# Designing a nanobody against a DUF2384 domain

The target, a DUF2384 domain-containing protein from a Gemmataceae bacterium: MEQLLETLPGADADVSRFQTLAQQWKKETAHVSNIGKKALHPAYQEIIGMGKAVVSLLLAELRREPDDWFWALHAITGAKPVPAANRGNLNEMAAAWLKWGSDQGYQV

The starting nanobody: QVQLQESGGGLVQAGSSLRLACAATGSISSLDLMGWYRQAPGKQRGMVAIILSDGTTHYADSVKGRFTISRDNAKNTVYLQMNSLKPEDTATYYCHAQSVRESLRDPYAGSYWGQGTQVTVSS

A model of the two together, with the target as the first chain:
Amino acid sequence: MEQLLETLPGADADVSRFQTLAQQWKKETAHVSNIGKKALHPAYQEIIGMGKAVVSLLLAELRREPDDWFWALHAITGAKPVPAANRGNLNEMAAAWLKWGSDQGYQV
Amino acid sequence: QVQLQESGGGLVQAGSSLRLACAATGSISSLDLMGWYRQAPGKQRGMVAIILSDGTTHYADSVKGRFTISRDNAKNTVYLQMNSLKPEDTATYYCHAQSVRESLRDPYAGSYWGQGTQVTVSS
């Protein structure tokens, strides 16, 4: 099962595209403090546009280096795993999404 | 709180044009970004075009020069003029909108999607 998903046509291209877009987004929004404005960046919107194919990559990146991926994950999945009390806390929000990912069967 | 309604889809021949519209209704404070995304059967969803409230646009490479996005801020409506349509443009087209103000209360609030409109381009 794992091997089948990783060898589907376009899987390696998805990883490369995600990494390129994520690096561009981080570089070009490094000085932007408003999370909503960071999400308006074209590279971020292209990541949202990749849809469910990018969810595992977003979760892996969230585990590697917590960052403002929560908007993308919500836009793609519709899920809201972060309790209201933890909103605005980067590490707590990352933990909630990673737990959600584990519960859904993602390797996080 | 915000509802998006797409219109203008249909079945057309290759080389034809279509104009999609998406109207936002409901409790609208501001929509900082509106855009179009598409998904064909067996394909990943992809961004087609986005437009910010200041008029700034961004297009996927596959549609540059053929598609034009525009918006009417007074009507909270976004349009996609699709010229020189190809069979590869066949997809369900989804309207998307984002509000920065909503994200101040909830980091992932303020993201809205329409239900989609079908565009089918026959050869």
């Amino acid at each position: 099962m794992e091997q089948l998903l990783e060898t589907l046509p376009g899987a390696d291209a998805d990883v490369s595209r995600f990494q390129t877009l994520a690096q561009q987004w981080k570089k070009e929004t490094a000085h932007v403090s408003n999370i909503g404005k960071k999400a308006l960046h074209p590279a971020y919107q292209e990541i949202i546009g990749m849809g469910k194919a990018v969810v595992s990559l977003l979760l892996a990146e969230l585990r590697r280096e917590p960052d403002d991926w929560f908007w993308a994950l919500h836009a793609i999945t519709g899920a809201k795993p972060v309790p209201a009390a933890n909103r605005g806390n980067l590490n707590e929000m990352a933990a909630a999404w990673l737990k959600w990912g584990s519960d859904q069967g993602y390797q996080v | 709180q915000v509802q998006l309604q797409e219109s203008g889809g249909g079945l057309v021949q290759a080389g034809s044009s279509l104009r999609l519209a998406c109207a936002a209704t409901g409790s609208i404070s501001s929509l900082d970004l509106m855009g179009w995304y598409r998904q064909a059967p067996g394909k990943q969803r992809g961004m087609v075009a986005i437009i910010l409230s200041d008029g700034t646009t961004h297009y996927a490479d596959s549609v540059k020069g053929r598609f034009t996005i525009s918006r009417d801020n007074a009507k909270n409506t976004v349009y996609l003029q699709m010229n020189s349509l190809k069979p590869e443009d066949t997809a369900t087209y989804y309207c998307h909108a984002q509000s920065v103000r909503e994200s101040l209360r909830d980091p992932y609030a303020g993201s809205y999607w329409g239900q989609g409109t079908q565009v089918t381009v026959s050869s």

The site is a mostly helical surface with neighboring loops. The binder's CDR3 reaches target Leu40, Trp71 and the Lys80–Arg87 loop, while its framework lies near target Gln45 and Gly49. Numbering is sequential along each chain, with no antibody scheme. All structures and outcomes here are computed, and none has been tested experimentally.

Each variant makes two binder replacements in the working design, the best so far, so neither can be judged alone.

## 1. p.Tyr108Asn and p.Gly110Ala

Binder Tyr108 packs against target His74, Lys80 and Val82, and Gly110 grazes Trp71. Do these replacements undermine the modelled interface?

No, predicted binding keeps pace, and the working design stays. Asn108 retains the hydrogen bond to target Val82's backbone and adds a backbone bond to His74, while Ala110 brushes His74. An aromatic ring seems unnecessary at 108.

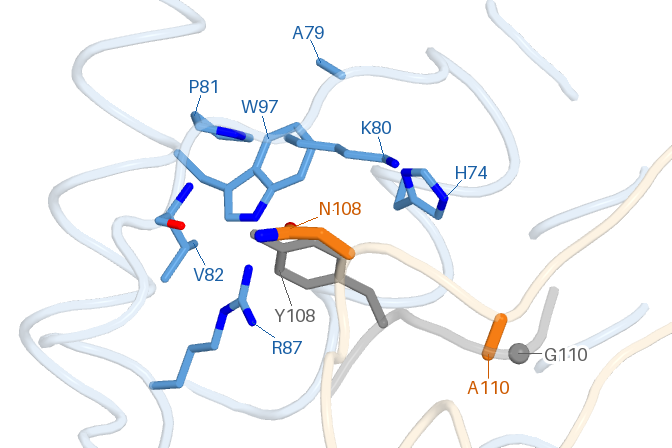
p.Tyr108Asn and p.Gly110Ala near target His74, Lys80 and Val82, with old side chains gray, new ones orange and target residues blue. The close-ups each come from a single predicted structure, whose polar contacts are dashed; some don't hold up in repeat predictions, and the text doesn't count them.

## 2. p.Leu33Ser and p.Ser103Gly

Binder Leu33 rests on target Leu40 and Gln45, and Ser103 on Trp71. Should we expect a boost in predicted binding?

No, expect a steep decline. The variant has no reliable docked arrangement to inspect. Both replacements remove side-chain atoms, which may leave target Leu40 and Trp71 poorly covered.

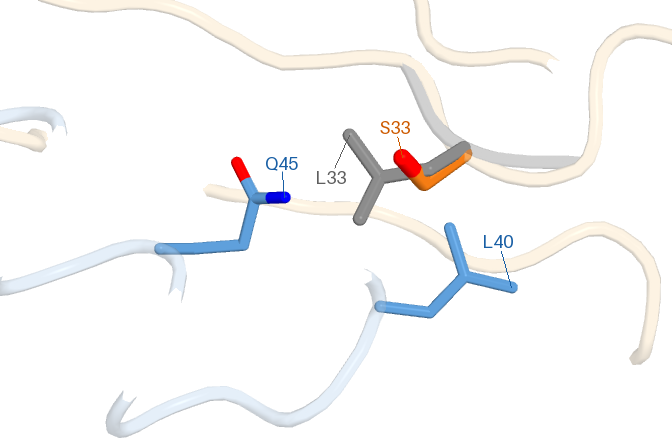
p.Leu33Ser, overlaid on the working design's pose, beside target Leu40 and Gln45.

## 3. p.His58Lys and p.Asp106Glu

Binder His58 touches target Pro42 and hydrogen-bonds to Glu46, while Asp106 packs and forms a salt bridge with Arg87. Is the variant predicted to be better, worse or equivalent?

A worse binder is predicted. Lys58 keeps only the contact with target Pro42, and Glu106 keeps the salt bridge without the packing. Binder Trp113 also loses its bond to target Ala75's backbone. Longer, more flexible side chains may fit less precisely despite suitable charges.

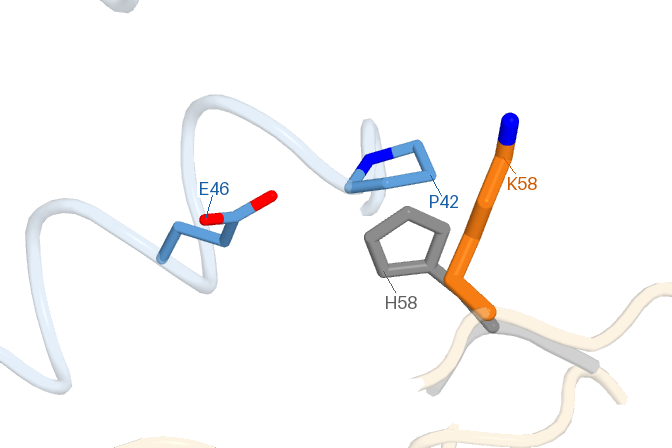
p.His58Lys beside target Pro42 and Glu46.

## 4. p.Asp32Pro and p.Ser111Gly

Binder Asp32 lies against target Leu40, and Ser111 against Trp71. Would this pair raise or lower predicted binding?

Lower it, the prediction says. Pro32 still meets target Leu40, but Gly111 has no lasting contact and binder Val100 slips off Leu40. Thinner packing on two hydrophobic residues is a plausible cause.

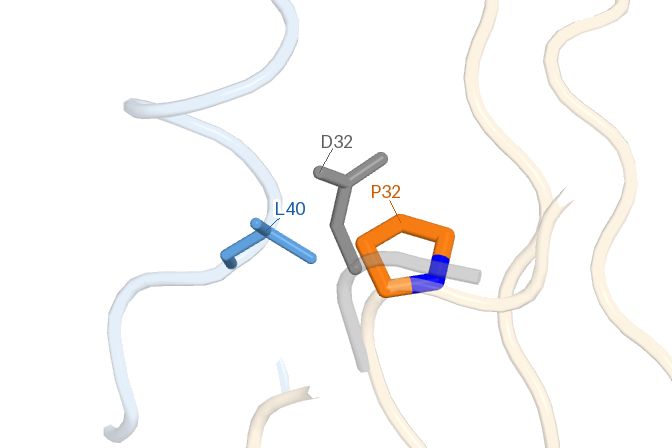
p.Asp32Pro beside target Leu40.

## 5. p.Ile50Met and p.Pro107Glu

Binder Ile50 contacts target Pro42 and Gln45, and Pro107 contacts Arg87 and Met93. Does the pair help, hurt or make no difference?

It is predicted to be neutral, and is not kept. Binder Met50 preserves both contacts, while Glu107 exchanges target Arg87 for a backbone bond to Trp71. Binder Gly46 loses its backbone bond with target Gly49, so gains and losses may cancel.

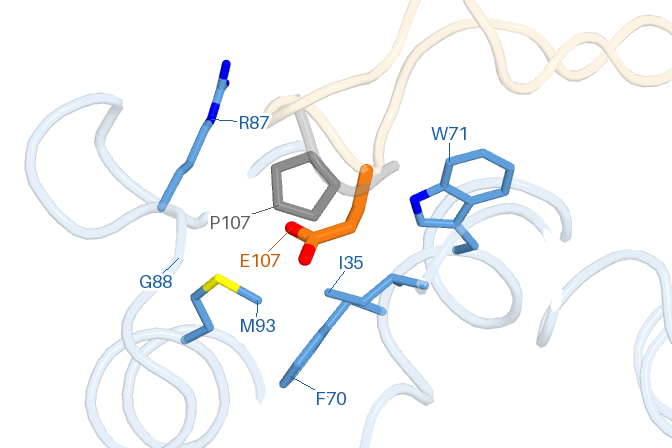
p.Pro107Glu near target Trp71, Arg87 and Met93.

## 6. p.Leu33Tyr and p.Ser103Met

Binder Leu33 packs on target Leu40 and Gln45, and Ser103 on Trp71. Do larger side chains undermine this fit?

Yes, predicted binding falls sharply, and no convincing complex emerges. Tyrosine may crowd the space beside target Leu40, though there are no contacts to confirm this.

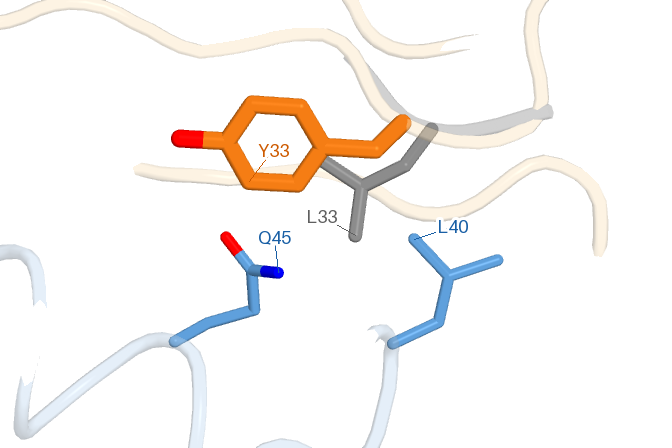
p.Leu33Tyr beside target Leu40 and Gln45.

## 7. p.Ser103Ile and p.Ala109Ser

Binder Ser103 sits against target Trp71, which Ala109 only skims. Should we expect stronger predicted binding?

Yes, a boost is predicted, and this variant becomes the working design. Ile103 packs on target Trp71, while Ser109 finds no steady partner. Isoleucine's branched hydrocarbon probably suits the indole ring better than serine's hydroxyl does, although the contacts change little.

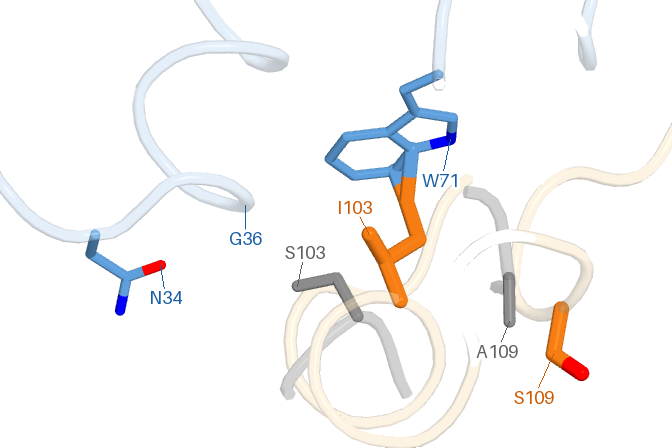
p.Ser103Ile and p.Ala109Ser near target Asn34, Gly36 and Trp71.

## 8. p.His58Tyr and p.Gln98Leu

Binder His58 now touches just target Pro42, while Gln98 hydrogen-bonds to Gln45 and packs on Trp71. Is this predicted to be a better, worse or equivalent binder?

Worse, by prediction. Tyr58 stays on target Pro42, but Leu98 gives up both partners for Leu40. Leucine cannot replace the amide's hydrogen bond, which may account for the decline.

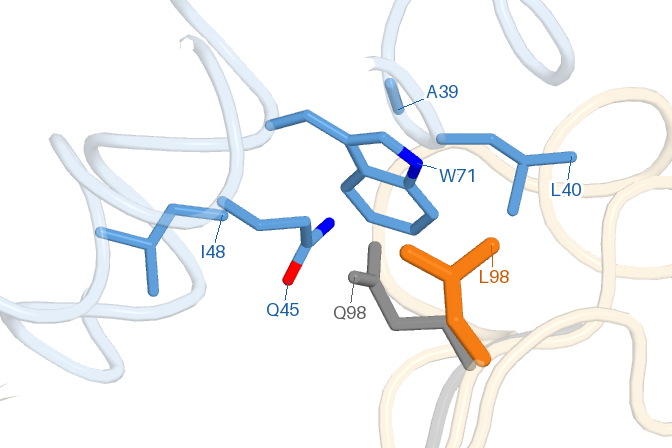
p.Gln98Leu among target Leu40, Gln45 and Trp71.

## 9. p.His96Gln and p.Val100Asp

Binder His96 has slight contact with target Gln45, and Val100 nestles against Gly36 and Leu40. Would these replacements raise or lower computed binding?

Lower it greatly, most likely, as no dependable binding pose is found. Burying aspartate's charge against target Leu40 would be costly, although Gln96 may contribute too.

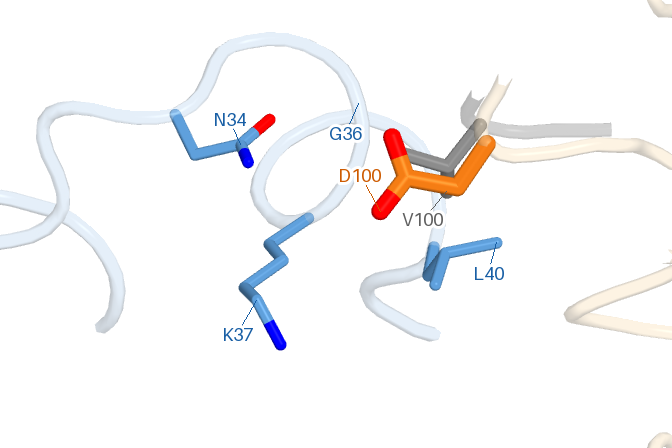
p.Val100Asp near target Gly36, Lys37 and Leu40.

## 10. p.Leu104Arg and p.Ser111Tyr

Binder Leu104 brushes target Asn34, Ile35 and Gly36, and Ser111 now only brushes Trp71 and Ala75. Is the pair helpful, harmful or neutral?

It hurts predicted binding. Arg104 makes no consistent contact. Tyr111 packs on target Trp71 and Ala75, but binder Trp113 loses both Ile48 and its bond to Ala75 on the target. The added ring may displace this framework residue.

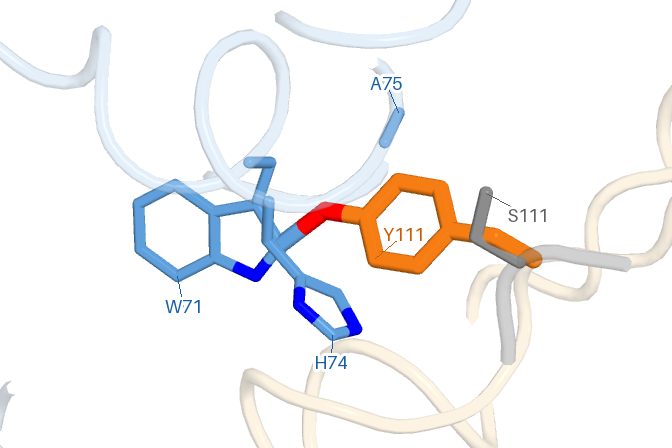
p.Ser111Tyr beside target Trp71, His74 and Ala75.

## 11. p.His58Leu and p.Tyr108Gln

Binder His58 meets target Pro42, while Tyr108 now spans His74, Lys80, Pro81, Val82 and Arg87. Does replacing them undermine predicted binding?

Yes, in the model it does. Gln108 keeps the hydrogen bonds but packs only on target Lys80 and Val82. Leu58 retains Pro42, while binder Met47 leaves target Glu46. Since Asn108 is tolerated in variant 1, losing His58 may matter more.

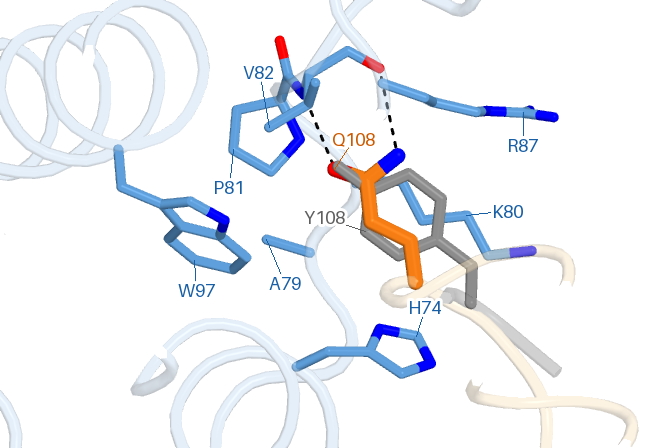
p.Tyr108Gln near target His74, Lys80, Val82 and Arg87.

## 12. p.Leu33Met and p.Val100Leu

Binder Leu33 and Val100 share target Leu40, and also touch Gln45 and Gly36, respectively. Should we expect a boost?

No, expect a large decline. Met33 keeps its partners, but Leu100 and binder Asp32 both lose target Leu40. Shape seems to matter here even when the chemistry stays hydrophobic.

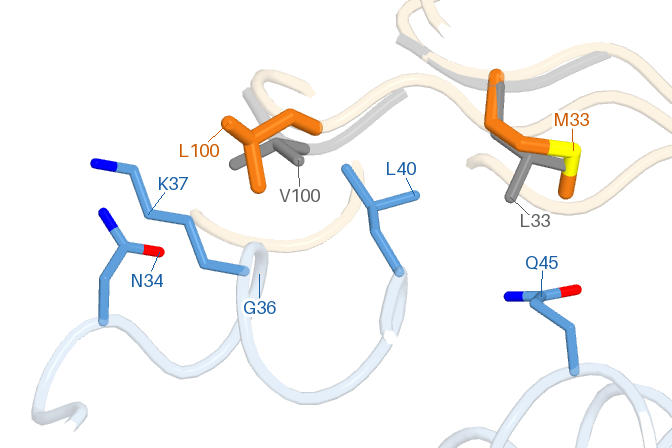
p.Leu33Met and p.Val100Leu around target Gly36, Leu40 and Gln45.

## 13. p.Leu33Asn and p.Ile103Trp

Binder Leu33 leans on target Leu40 and Gln45, and Ile103 on Trp71. Is the result better, worse or equivalent?

It is computed to be worse. Asn33 hydrogen-bonds to target Gln45, and Trp103 adds Ile35 and Ala39. However, binder Asp32 leaves target Leu40, and binder Gly46 loses its bond with target Gly49. The local gains may come at the cost of shifting the whole binder.

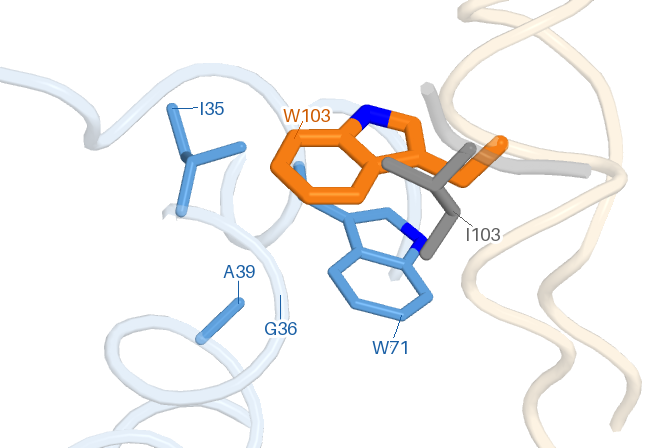
p.Ile103Trp among target Ile35, Ala39 and Trp71.

## 14. p.Leu33Val and p.Leu104Ser

Binder Leu33 reaches target Leu40 and Gln45, while Leu104 skims Asn34 through Gly36. Would smaller side chains raise or lower predicted binding?

Lower it, most likely. Val33 keeps target Leu40 but loses Gln45, and Ser104 has no stable contact. Both may be too short, even though binder Ile103 picks up target Ile35.

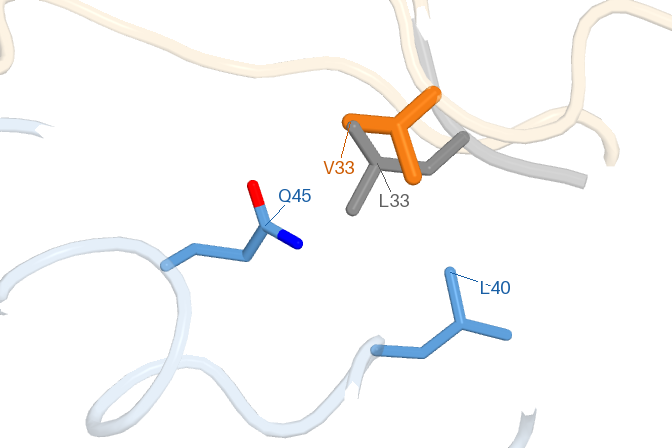
p.Leu33Val beside target Leu40 and Gln45.

## 15. p.Leu104Met and p.Tyr108Glu

Binder Leu104 grazes target Asn34 through Gly36, and Tyr108 lies along His74 and the Lys80–Arg87 loop. Does this pair help, hurt or change nothing?

It helps predicted binding, and the variant becomes the working design. Met104 packs on target Asn34 and Ile35. Glu108 keeps its bonds to target His74 and Val82 and adds packing and a hydrogen bond with Trp97. Methionine's reach and glutamate's ability to accept hydrogen bonds may both contribute.

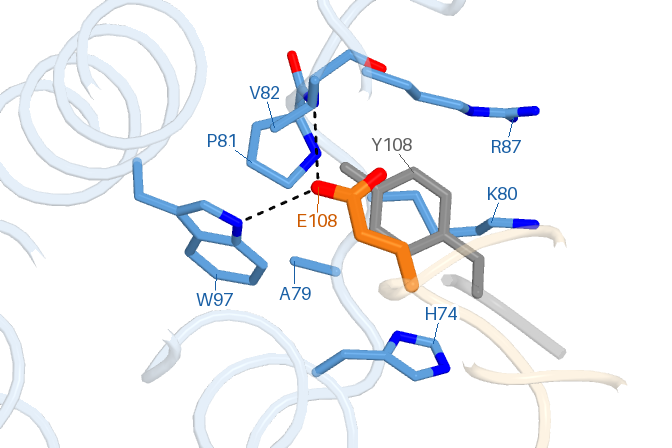
p.Tyr108Glu near target His74, Lys80, Val82 and Trp97.

## 16. p.Pro107Arg and p.Ser111Leu

Binder Pro107 rests on target Met93, and Ser111 on Trp71 and Ala75. Do these replacements undermine the working design?

Yes, severely, by prediction. Arg107 gains a salt bridge with target Asp68 and contacts Trp71, but Leu111 loses Ala75. Binder Glu108 no longer packs on target His74 or Trp97, suggesting that the added bulk unsettles CDR3.

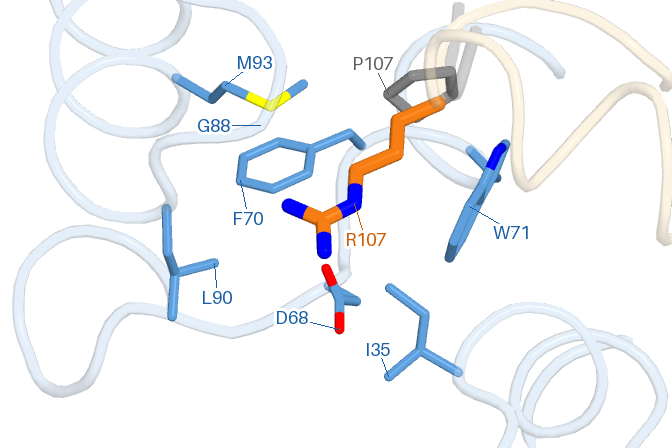
p.Pro107Arg near target Asp68, Trp71 and Met93.

## 17. p.Val100Leu and p.Ser109His

Binder Val100 touches target Gly36 and Leu40, and Ser109 now forms a backbone bond to Trp71. Should we expect tighter modelled binding?

No, expect a decline. His109 bonds to target Lys80 instead, and binder Met104 loses target Ile35. Leu100 trades target Leu40 for Lys37. It also leaves Leu40 in variant 12, so valine's compact shape probably fits better.

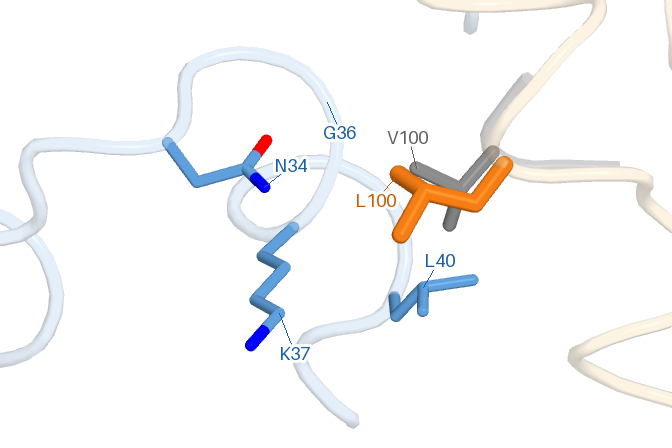
p.Val100Leu near target Gly36, Lys37 and Leu40.

## 18. p.Asp106Ile and p.Ser109Asp

Binder Asp106 forms a salt bridge with target Arg87, and Ser109 bonds to Trp71. Is this variant better, worse or equivalent?

Far worse, the model predicts. Ile106 touches target Arg87 without pairing its charge, and Asp109 has no steady contact. Binder Ile103 loses target Trp71, and Glu108 its bond to target Val82. Removing the charge pair may loosen the loop, despite a new salt bridge from binder Arg105 to target Asp68.

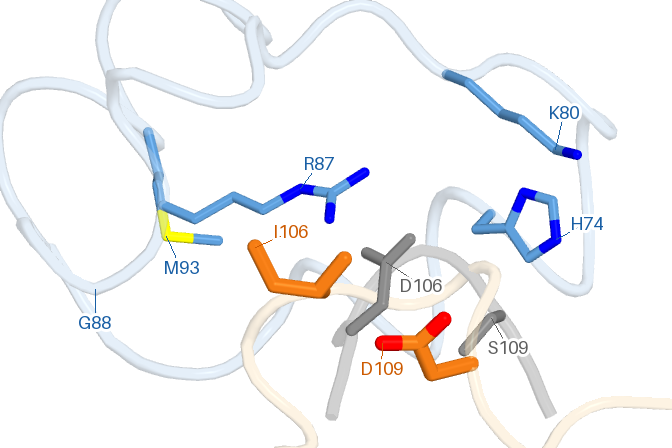
p.Asp106Ile and p.Ser109Asp near target His74, Lys80 and Arg87.

## What this target wants

The best design is variant 15, carrying p.Ser103Ile, p.Leu104Met, p.Tyr108Glu and p.Ala109Ser. It is predicted to bind far better than the start, with a confidently modelled interface.

Its sequence: QVQLQESGGGLVQAGSSLRLACAATGSISSLDLMGWYRQAPGKQRGMVAIILSDGTTHYADSVKGRFTISRDNAKNTVYLQMNSLKPEDTATYYCHAQSVREIMRDPESGSYWGQGTQVTVSS

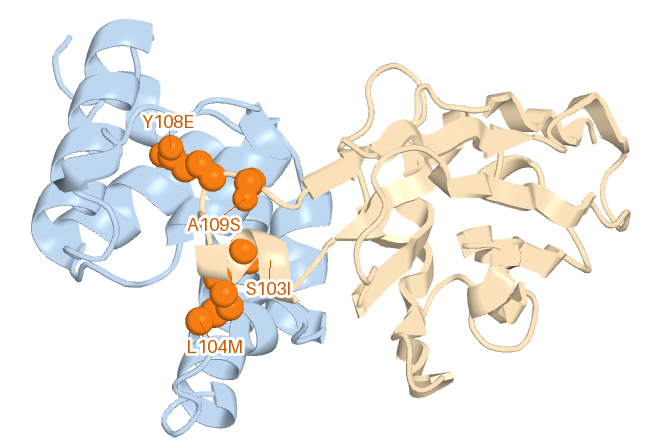
The final complex, with the target pale blue, the binder pale orange and side chains that differ from the start as orange spheres.

The predictions favor closely fitted hydrophobic side chains on the binder: Leu33 and Val100 around target Leu40, Ile103 on Trp71, and Met104 on Asn34 and Ile35. They also favor polar binder residues with specific partners: Gln98 with target Gln45, His58 with Glu46, Asp106 with Arg87, and Glu108 with Val82 and Trp97. Small serines suit binder positions 109 and 111, and framework Tyr37, Gly46 and Trp113 supply further hydrogen bonds.

Within the limits of paired replacements, the predictions argue against changing binder Leu33 or His58, adding charge or length at 100, adding bulk at 111, and removing the acid at 106. A new contact appears to help only when the surrounding fit survives.